A proline in a surface loop marked the site on the target, a translation elongation factor EFG/EF2 domain-containing protein from the Telluria group. The binder was a 114-residue nanobody. All structures and binding outcomes described here were computed, and none was measured.

Target sequence: MLFYLYMTGTRGVNVPGRCVGEGRFVRQMGPPGRYGVIDLVLEPGEESYGPCVLSWEVSESQIPLIFLDGVISAIKHVMTEDEFAGDHLSNTVIRVVGGAYHQTDSKLSCYAMATALALRAALTNAGLYGPALAAQAGDAPV

Starting nanobody: DVQLQESGGGLVQAGGSLRLSCAASGSVSSLLGMGWWRQAPGKEREFVARITSGGTPLLADSVKGRFTISIDSAENTLALQMNRLKPEDTAVYYCFAQRNKNYWGQGTQVTVSS

This is the structural model for those sequences.
Amino acid sequence: MLFYLYMTGTRGVNVPGRCVGEGRFVRQMGPPGRYGVIDLVLEPGEESYGPCVLSWEVSESQIPLIFLDGVISAIKHVMTEDEFAGDHLSNTVIRVVGGAYHQTDSKLSCYAMATALALRAALTNAGLYGPALAAQAGDAPV
Amino acid sequence: DVQLQESGGGLVQAGGSLRLSCAASGSVSSLLGMGWWRQAPGKEREFVARITSGGTPLLADSVKGRFTISIDSAENTLALQMNRLKPEDTAVYYCFAQRNKNYWGQGTQVTVSS
Repeated sequence: MLFYLYMTGTRGVNVPGRCVGEGRFVRQMGPPGRYGVIDLVLEPGEESYGPCVLSWEVSESQIPLIFLDGVISAIKHVMTEDEFAGDHLSNTVIRVVGGAYHQTDSKLSCYAMATALALRAALTNAGLYGPALAAQAGDAPV
Repeated sequence: DVQLQESGGGLVQAGGSLRLSCAASGSVSSLLGMGWWRQAPGKEREFVARITSGGTPLLADSVKGRFTISIDSAENTLALQMNRLKPEDTAVYYCFAQRNKNYWGQGTQVTVSS
């Protein structure tokens, strides 16, 4: 199932090659529990100037679709971070390829947290994310 | 339209050094960055190093401390200094440049013998 992520900005970047990221947000040492697990694969899109596309490749038993908005929200948030090389992704497929949920402990915010972790890791492995980029972005004349 | 030409690949013994170069031409004034990816036999391409147009380097963990990336902005020439090479560094090394899309060179072979 494909979801088109329409983002605005002038600094669109493409993922140069396939990269992976895992996100685990698990806090179950007492109530309330928190549980979100997601696996991402990022790949270049098939079109030279195509959009960023989220490909939902997991079953309801892995990640129920009710958590989709948390995943989308996290993707958009990571694009705003100074550690990211641009202001949005373009011509990129973000594939949700794995995950797990807990019937009572999984919430929308758990998937927002897990997705942010997974996406940052994948972007780091693609050379598009890192603290050195934030240092450059924060440099302002005095 | 950006054209990229790699050079400097070759055969080297483990522990040795090589310096790769990548000359960029065409519409280079608005590049967001340049870098290197590599592909070992039977593996997918993987990120090696990137340098932004502002000169900020970013290196993969597997090469930190061994590889240095630099750019001569007057010549639009990217360099990758590879020290303490290991057999695991054997790959085709591709230069890339990023603007509104990614541009790739044809690759240069690096072979590290034990």

Residues are numbered sequentially along each chain, not by an antibody scheme. In the starting model, that proline, target Pro16, lay against the binder's framework residues Trp37 and Trp104 and against Asn102 in CDR3, the third binding loop. Binder Glu44 formed a salt bridge with target Arg18, while binder Phe47 covered target Asn125 to Gly127, where a helix ran into a loop.

Each candidate was made from the current lead, initially this starting design, and compared with it.

## Candidate 1: CDR2 and CDR3

With T56I/N100S/K101V in place, the target was predicted to be engaged less well than by the current lead. Binder Thr56 had hydrogen-bonded to target Gln136, and binder Asn100 to target Tyr49, while Lys101 hardly reached the target. Isoleucine lacks threonine's hydroxyl and serine is shorter than asparagine, so either bond may have suffered, but no reliable pose emerged to show this.

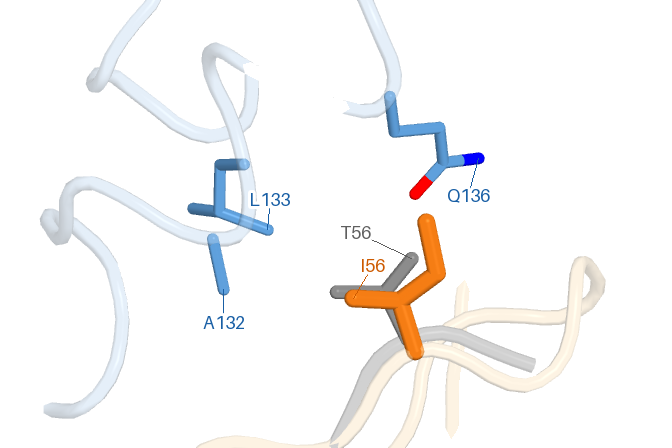
T56I overlaid on the earlier pose near target Ala132, Leu133 and Gln136, with the old side chain gray, the new one orange and target residues blue. In every panel, a dashed line is a polar contact in that particular model; the text goes by what most predictions agree on, which may be fewer bonds.

## Candidate 2: position 58

Compared with the current lead, the binder carrying L58Q showed a large loss of predicted affinity. Leu58, in CDR2, had rested against target Gly127. Glycine leaves its backbone open to close packing, which a nonpolar leucine probably provided better than a polar amide, although the mutant could not be placed with confidence.

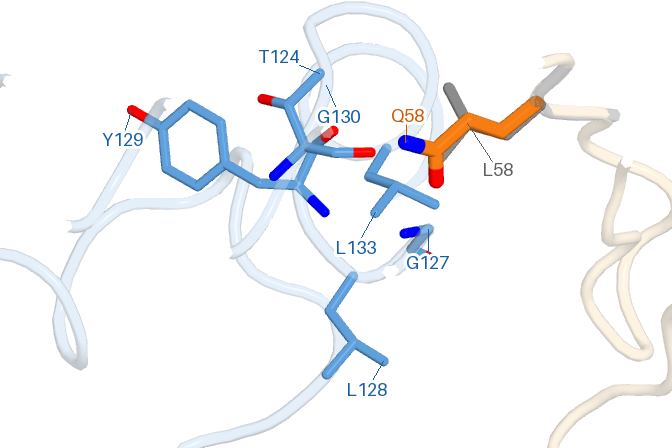
L58Q overlaid on the earlier pose, with target Thr124, Gly127 and Gly130.

## Candidate 3: positions 50, 99 and 100

The computed outcome of R50L/R99F/N100K was a severe loss of binding. Binder Arg50, in CDR2, had only brushed the target around Gly127, and Arg99, in CDR3, had grazed target Gly12. Replacing Asn100 also removed the amide that bonded to target Tyr49. Without a dependable structure or separate tests of these mutations, the cause remained open.

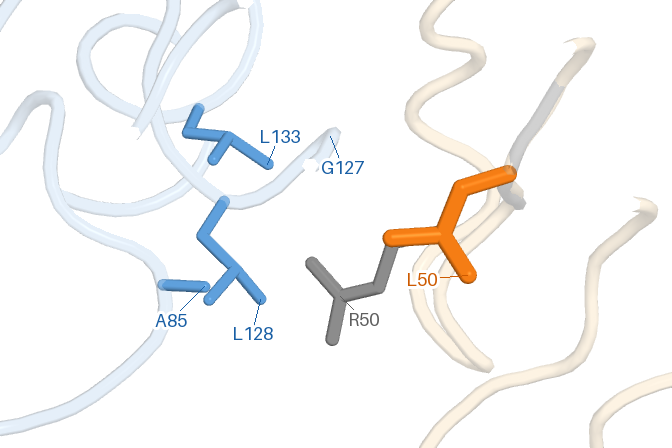
R50L overlaid on the earlier pose, with target Ala85, Gly127, Leu128 and Leu133.

## Candidate 4: all three loops

After L32H/T56Y/N100S, the binder was expected to hold the target far more loosely than the current lead did. Leu32, in CDR1, had made only glancing contact with target Gly12 and Val13. The other mutations altered the hydrogen-bond partners of target Gln136 and Tyr49. A bulky tyrosine may have fitted poorly beside target Ala132, but the pose was too uncertain to tell.

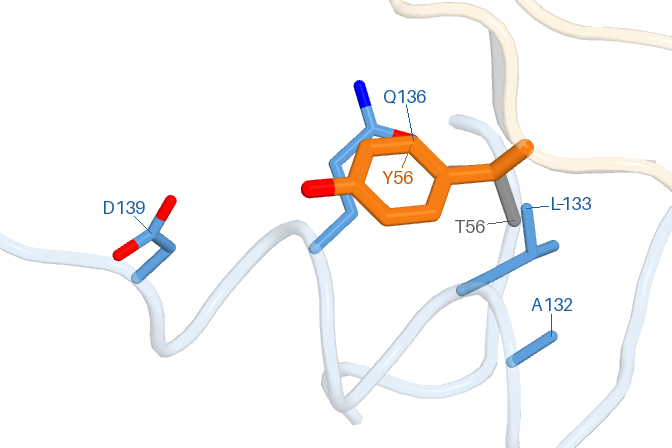
T56Y overlaid on the earlier pose, with target Ala132, Leu133, Gln136 and Asp139.

## Candidate 5: nonpolar side chains

When T56L/L58F/F96L was applied, modelled binding weakened sharply. The binder lost the hydroxyl that bonded to target Gln136, exchanged the leucine on target Gly127 for a rigid ring, and gave up a CDR3 ring that had skimmed target Pro16. Poor shape matching was plausible, though the new contacts could not be established.

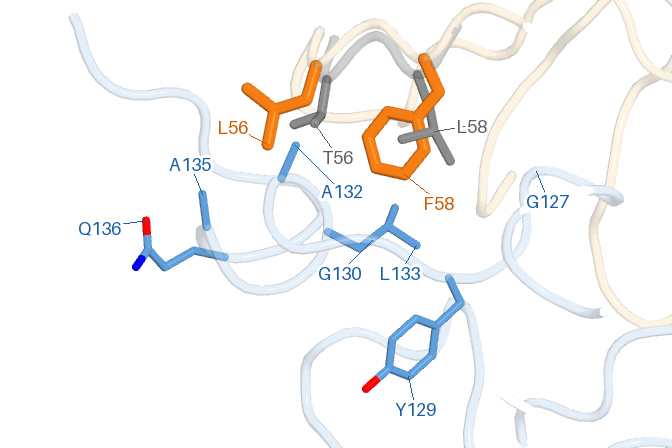
L58F and T56L, with target Gly127, Gly130, Ala132 and Gln136.

## Candidate 6: position 102

The binder bearing N102Q was predicted to engage the target much less tightly than the current lead. Binder Asn102 had packed against target Pro16. Glutamine carries the same amide on a chain one methylene longer, so the result suggested a strict requirement for reach, although no trustworthy pose confirmed it.

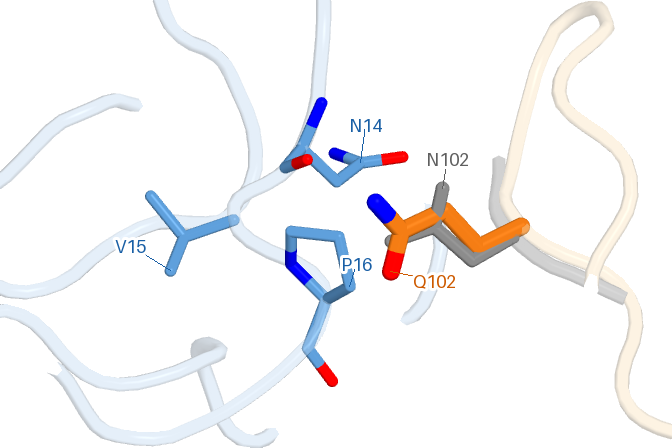
N102Q overlaid on the earlier pose, with target Asn14, Val15 and Pro16.

## Candidate 7: positions 58 and 100

With L58S/N100I in place, predicted engagement was far poorer than the current lead's. Serine offered less surface than the leucine that had covered target Gly127, and isoleucine's side chain could not reproduce the hydrogen bond to target Tyr49. Either could have mattered, and the complex remained poorly defined.

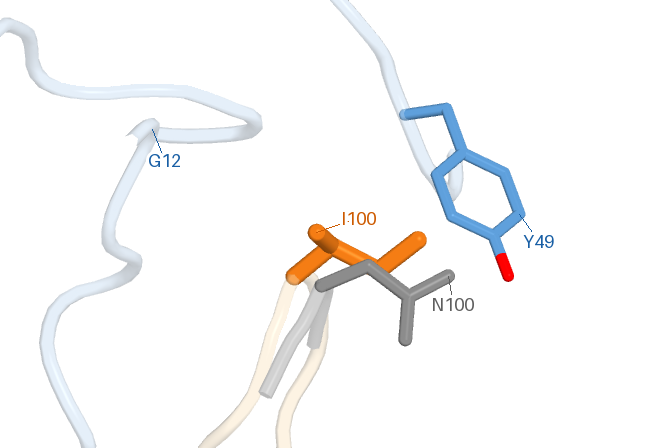
N100I, with target Gly12 and Tyr49.

## Candidate 8: positions 33, 56 and 96

Compared with the current lead, the binder carrying G33M/T56K/F96L showed a gain in predicted affinity, and it became the current lead. Gly33, in CDR1, had made no stable contact, whereas methionine reached target Val13 and Leu128, bridging two nonpolar side chains. Binder Leu96 packed against target Pro16, while Lys56 gave up threonine's contacts with target Ala132 and Gln136.

The pose shifted, so that binder Gln98 gained packing against target Asn14 and binder Asn100 lost its hydrogen bond to target Tyr49. Added packing may have outweighed the lost bonds, but no single mutation could be credited.

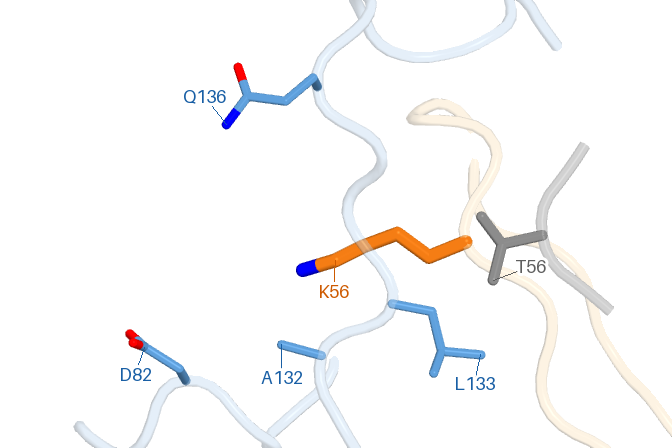
T56K, with target Asp82, Ala132, Leu133 and Gln136.

## Candidate 9: charges in CDR2 and CDR3

The predicted outcome of R50S/R99T/N102D was a large loss of binding. In the current lead, binder Arg50 hydrogen-bonded to the backbone of target Gly127, while Arg99 had no lasting contact. The mutations removed two positive charges and put a negative one at the position beside target Pro16. Burying a carboxylate against proline would be costly, but no clear pose supported that explanation.

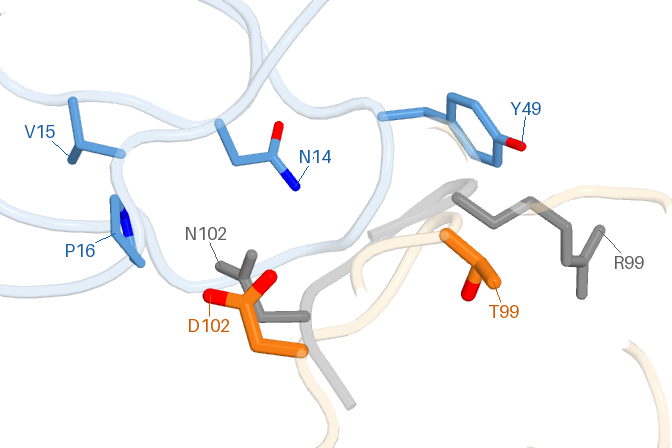
N102D and R99T, with target Asn14, Val15, Pro16 and Tyr49.

## Candidate 10: position 50

After R50K, the binder was expected to grip the target much more loosely than the current lead did. Lysine kept the positive charge, so charge alone appeared insufficient. Arginine's longer reach and flat guanidinium group probably suited the bond to the backbone of target Gly127 better, though the lysine's placement was unresolved.

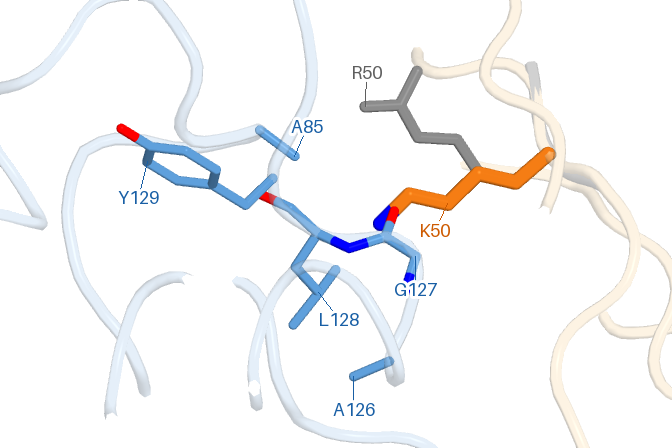
R50K overlaid on the earlier pose, with target Ala85 and Ala126 to Tyr129.

## Candidate 11: larger side chains

When G54V/Q98Y/N100F was applied, computed binding fell steeply. Gly54, in CDR2, had no regular target partner, but binder Gln98 had bonded to the backbone of target Asn14, and binder Asn100 had leaned on target Tyr49. The rings may have crowded those contacts, or valine may have strained CDR2. The model gave no convincing arrangement to decide between them.

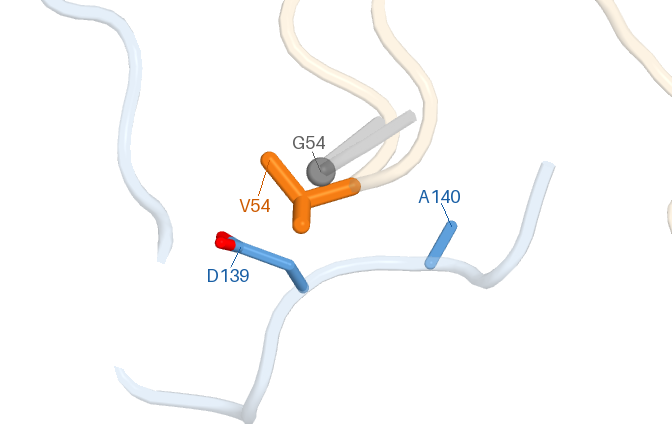
G54V overlaid on the earlier pose, with target Asp139 and Ala140.

## Candidate 12: position 32

The binder bearing L32K was predicted to engage the target more tightly than the current lead, and the mutation was carried forward. Where leucine had scarcely met target Gly12 and Val13, lysine packed against Gly12 and hydrogen-bonded to target Asn14 and Ser90. Its flexible chain and terminal amine seemed suited to this polar patch.

As the pose adjusted, CDR3 gained hydrogen bonds from Arg99 to target Tyr49, from the Asn100 backbone to target Asn14, and from Asn102 to the backbone of target Val15. Binder Trp37 lost its packing against target Gly17 and Ala126. Some of the benefit may therefore have been indirect.

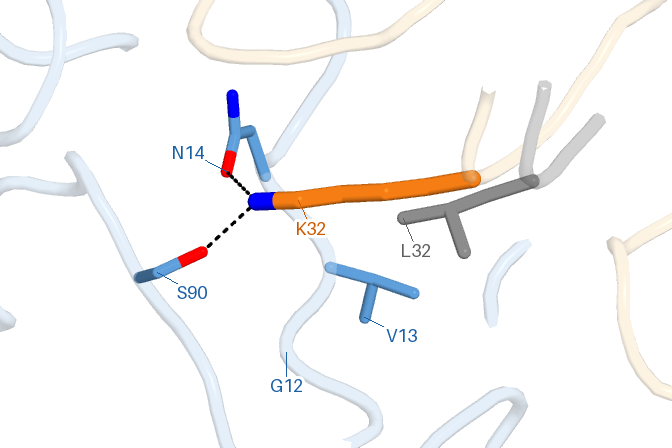
L32K, with target Gly12, Val13, Asn14 and Ser90.

## Candidate 13: neighbors in CDR3

With N100G/K101R in place, modelled engagement was worse than the current lead's. Binder Asn100 had packed against target Ser48 and Tyr49, bonded to Ser48, and used its backbone to bond to target Asn14 and Asn91. Glycine made only a backbone-to-backbone bond with Tyr49. Binder Arg101 gained packing against Ser48, but the pose moved and binder Lys32 stopped packing against target Gly12. The new contacts apparently did not repay the losses.

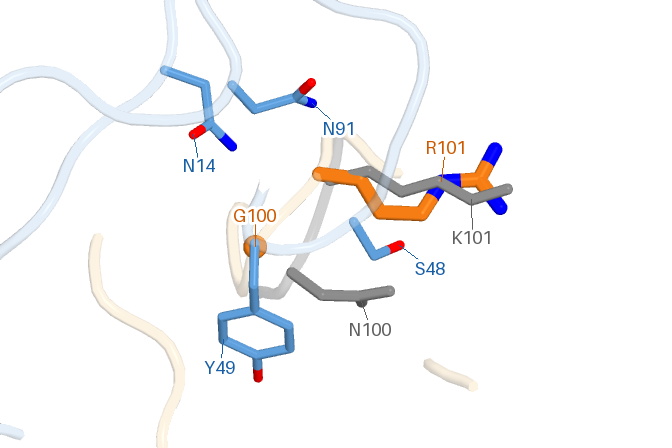
N100G and K101R, with target Asn14, Ser48, Tyr49 and Asn91.

## Candidate 14: positions 50, 53 and 102

Compared with the current lead, the binder carrying R50S/S53H/N102M showed a large drop in predicted affinity. Binder Ser50 still bonded to the backbone of target Gly127 and also packed there, and position 53 remained without a steady partner. Binder Met102 kept the packing against target Pro16 but lost asparagine's bonds to the Val15 and Pro16 backbone.

In the shifted pose, binder Gln98 gained packing against target Val13, but Lys32's packing against target Gly12 disappeared, as did the bonds from Arg99 to target Tyr49 and from Asn100 to target Asn14. This thinner polar network may explain the drop.

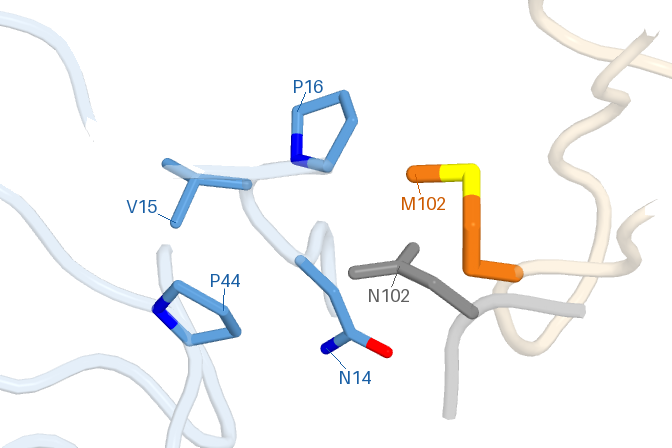
N102M, with target Asn14, Val15, Pro16 and Pro44.

## Candidate 15: positions 96 and 101

The computed outcome of L96F/K101S was a gain in binding, making this candidate the current lead. The restored Phe96 packed against target Pro16, as leucine had. Binder Ser101 hydrogen-bonded to target Ser48, which lysine had only grazed, suggesting that a short hydroxyl matched the distance.

The pose shifted again. Binder Trp37 regained target Gly17 and Ala126, and binder Glu44 packed against target Arg18. In exchange, Lys32 lost its packing against target Gly12, Arg99 its bond to target Tyr49, and Asn100 its bond to target Ser48. Neither mutation was tested alone.

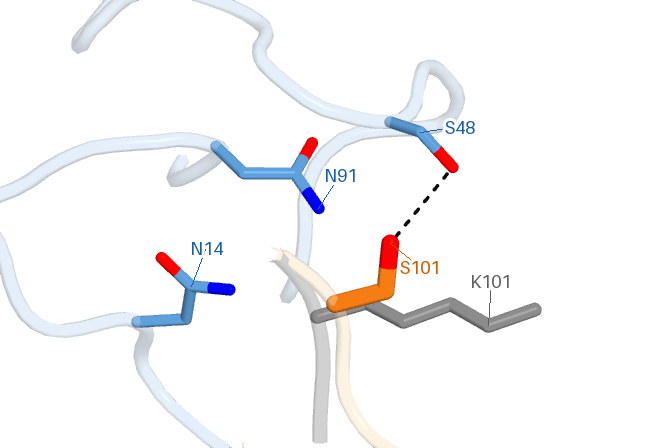
K101S, with target Asn14, Ser48 and Asn91.

## Candidate 16: a leucine isomer

After L58I, the binder was predicted to hold the target more loosely than the current lead did. Leucine had packed against both Gly127 and Gly130 of the target, whereas isoleucine kept only Gly130. The two are similarly nonpolar, so branching closer to the backbone probably spoiled the fit.

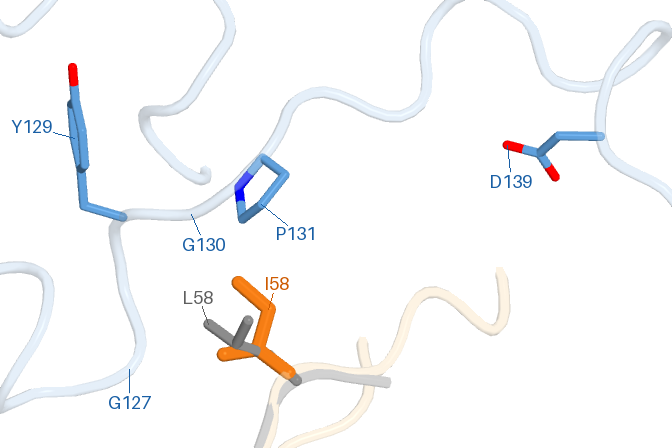
L58I, with target Gly127, Tyr129, Gly130, Pro131 and Asp139.

## What the predictions favored

The best design was candidate 15, predicted to bind far better than the start, with a confidently modelled interface. It carried L32K/G33M/T56K/K101S, position 96 having returned to phenylalanine.

Final sequence: DVQLQESGGGLVQAGGSLRLSCAASGSVSSLKMMGWWRQAPGKEREFVARITSGGKPLLADSVKGRFTISIDSAENTLALQMNRLKPEDTAVYYCFAQRNSNYWGQGTQVTVSS

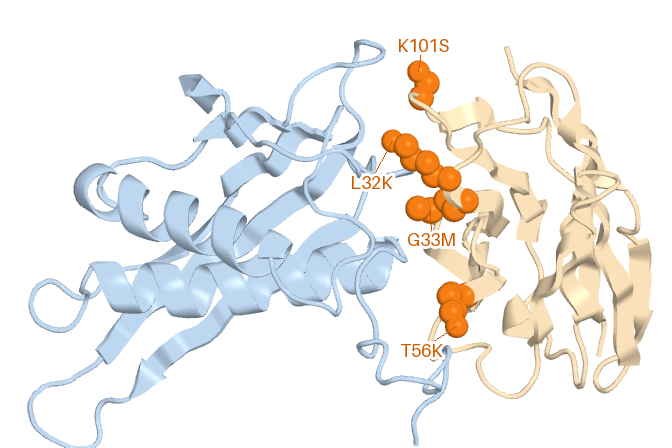
The final complex, with the target pale blue, the binder pale orange and side chains that differ from the start as orange spheres.

The predictions favored an aromatic surround for target Pro16, supplied by binder Trp37, Phe96 and Trp104, with Glu44 pairing with target Arg18. Along target Ala126 to Gly130, they favored nonpolar packing from binder Phe47, Met33 and Leu58, plus Arg50's hydrogen bond to the target backbone. The framework residues were never mutated, so their importance was inferred from contacts alone.

The target's Gly12 to Val15 stretch, Ser48 and Tyr49 were best met by polar binder side chains: lysine at 32, amides at 98, 100 and 102, and serine at 101. The bond from Thr56 to target Gln136 appeared dispensable.

The predictions argued against replacing binder Asn100, although it was only ever changed alongside other residues. They argued most directly against R50K, L58Q, L58I and N102Q, each of which lowered predicted binding alone. At those positions, length and shape seemed to matter even when the chemistry was preserved.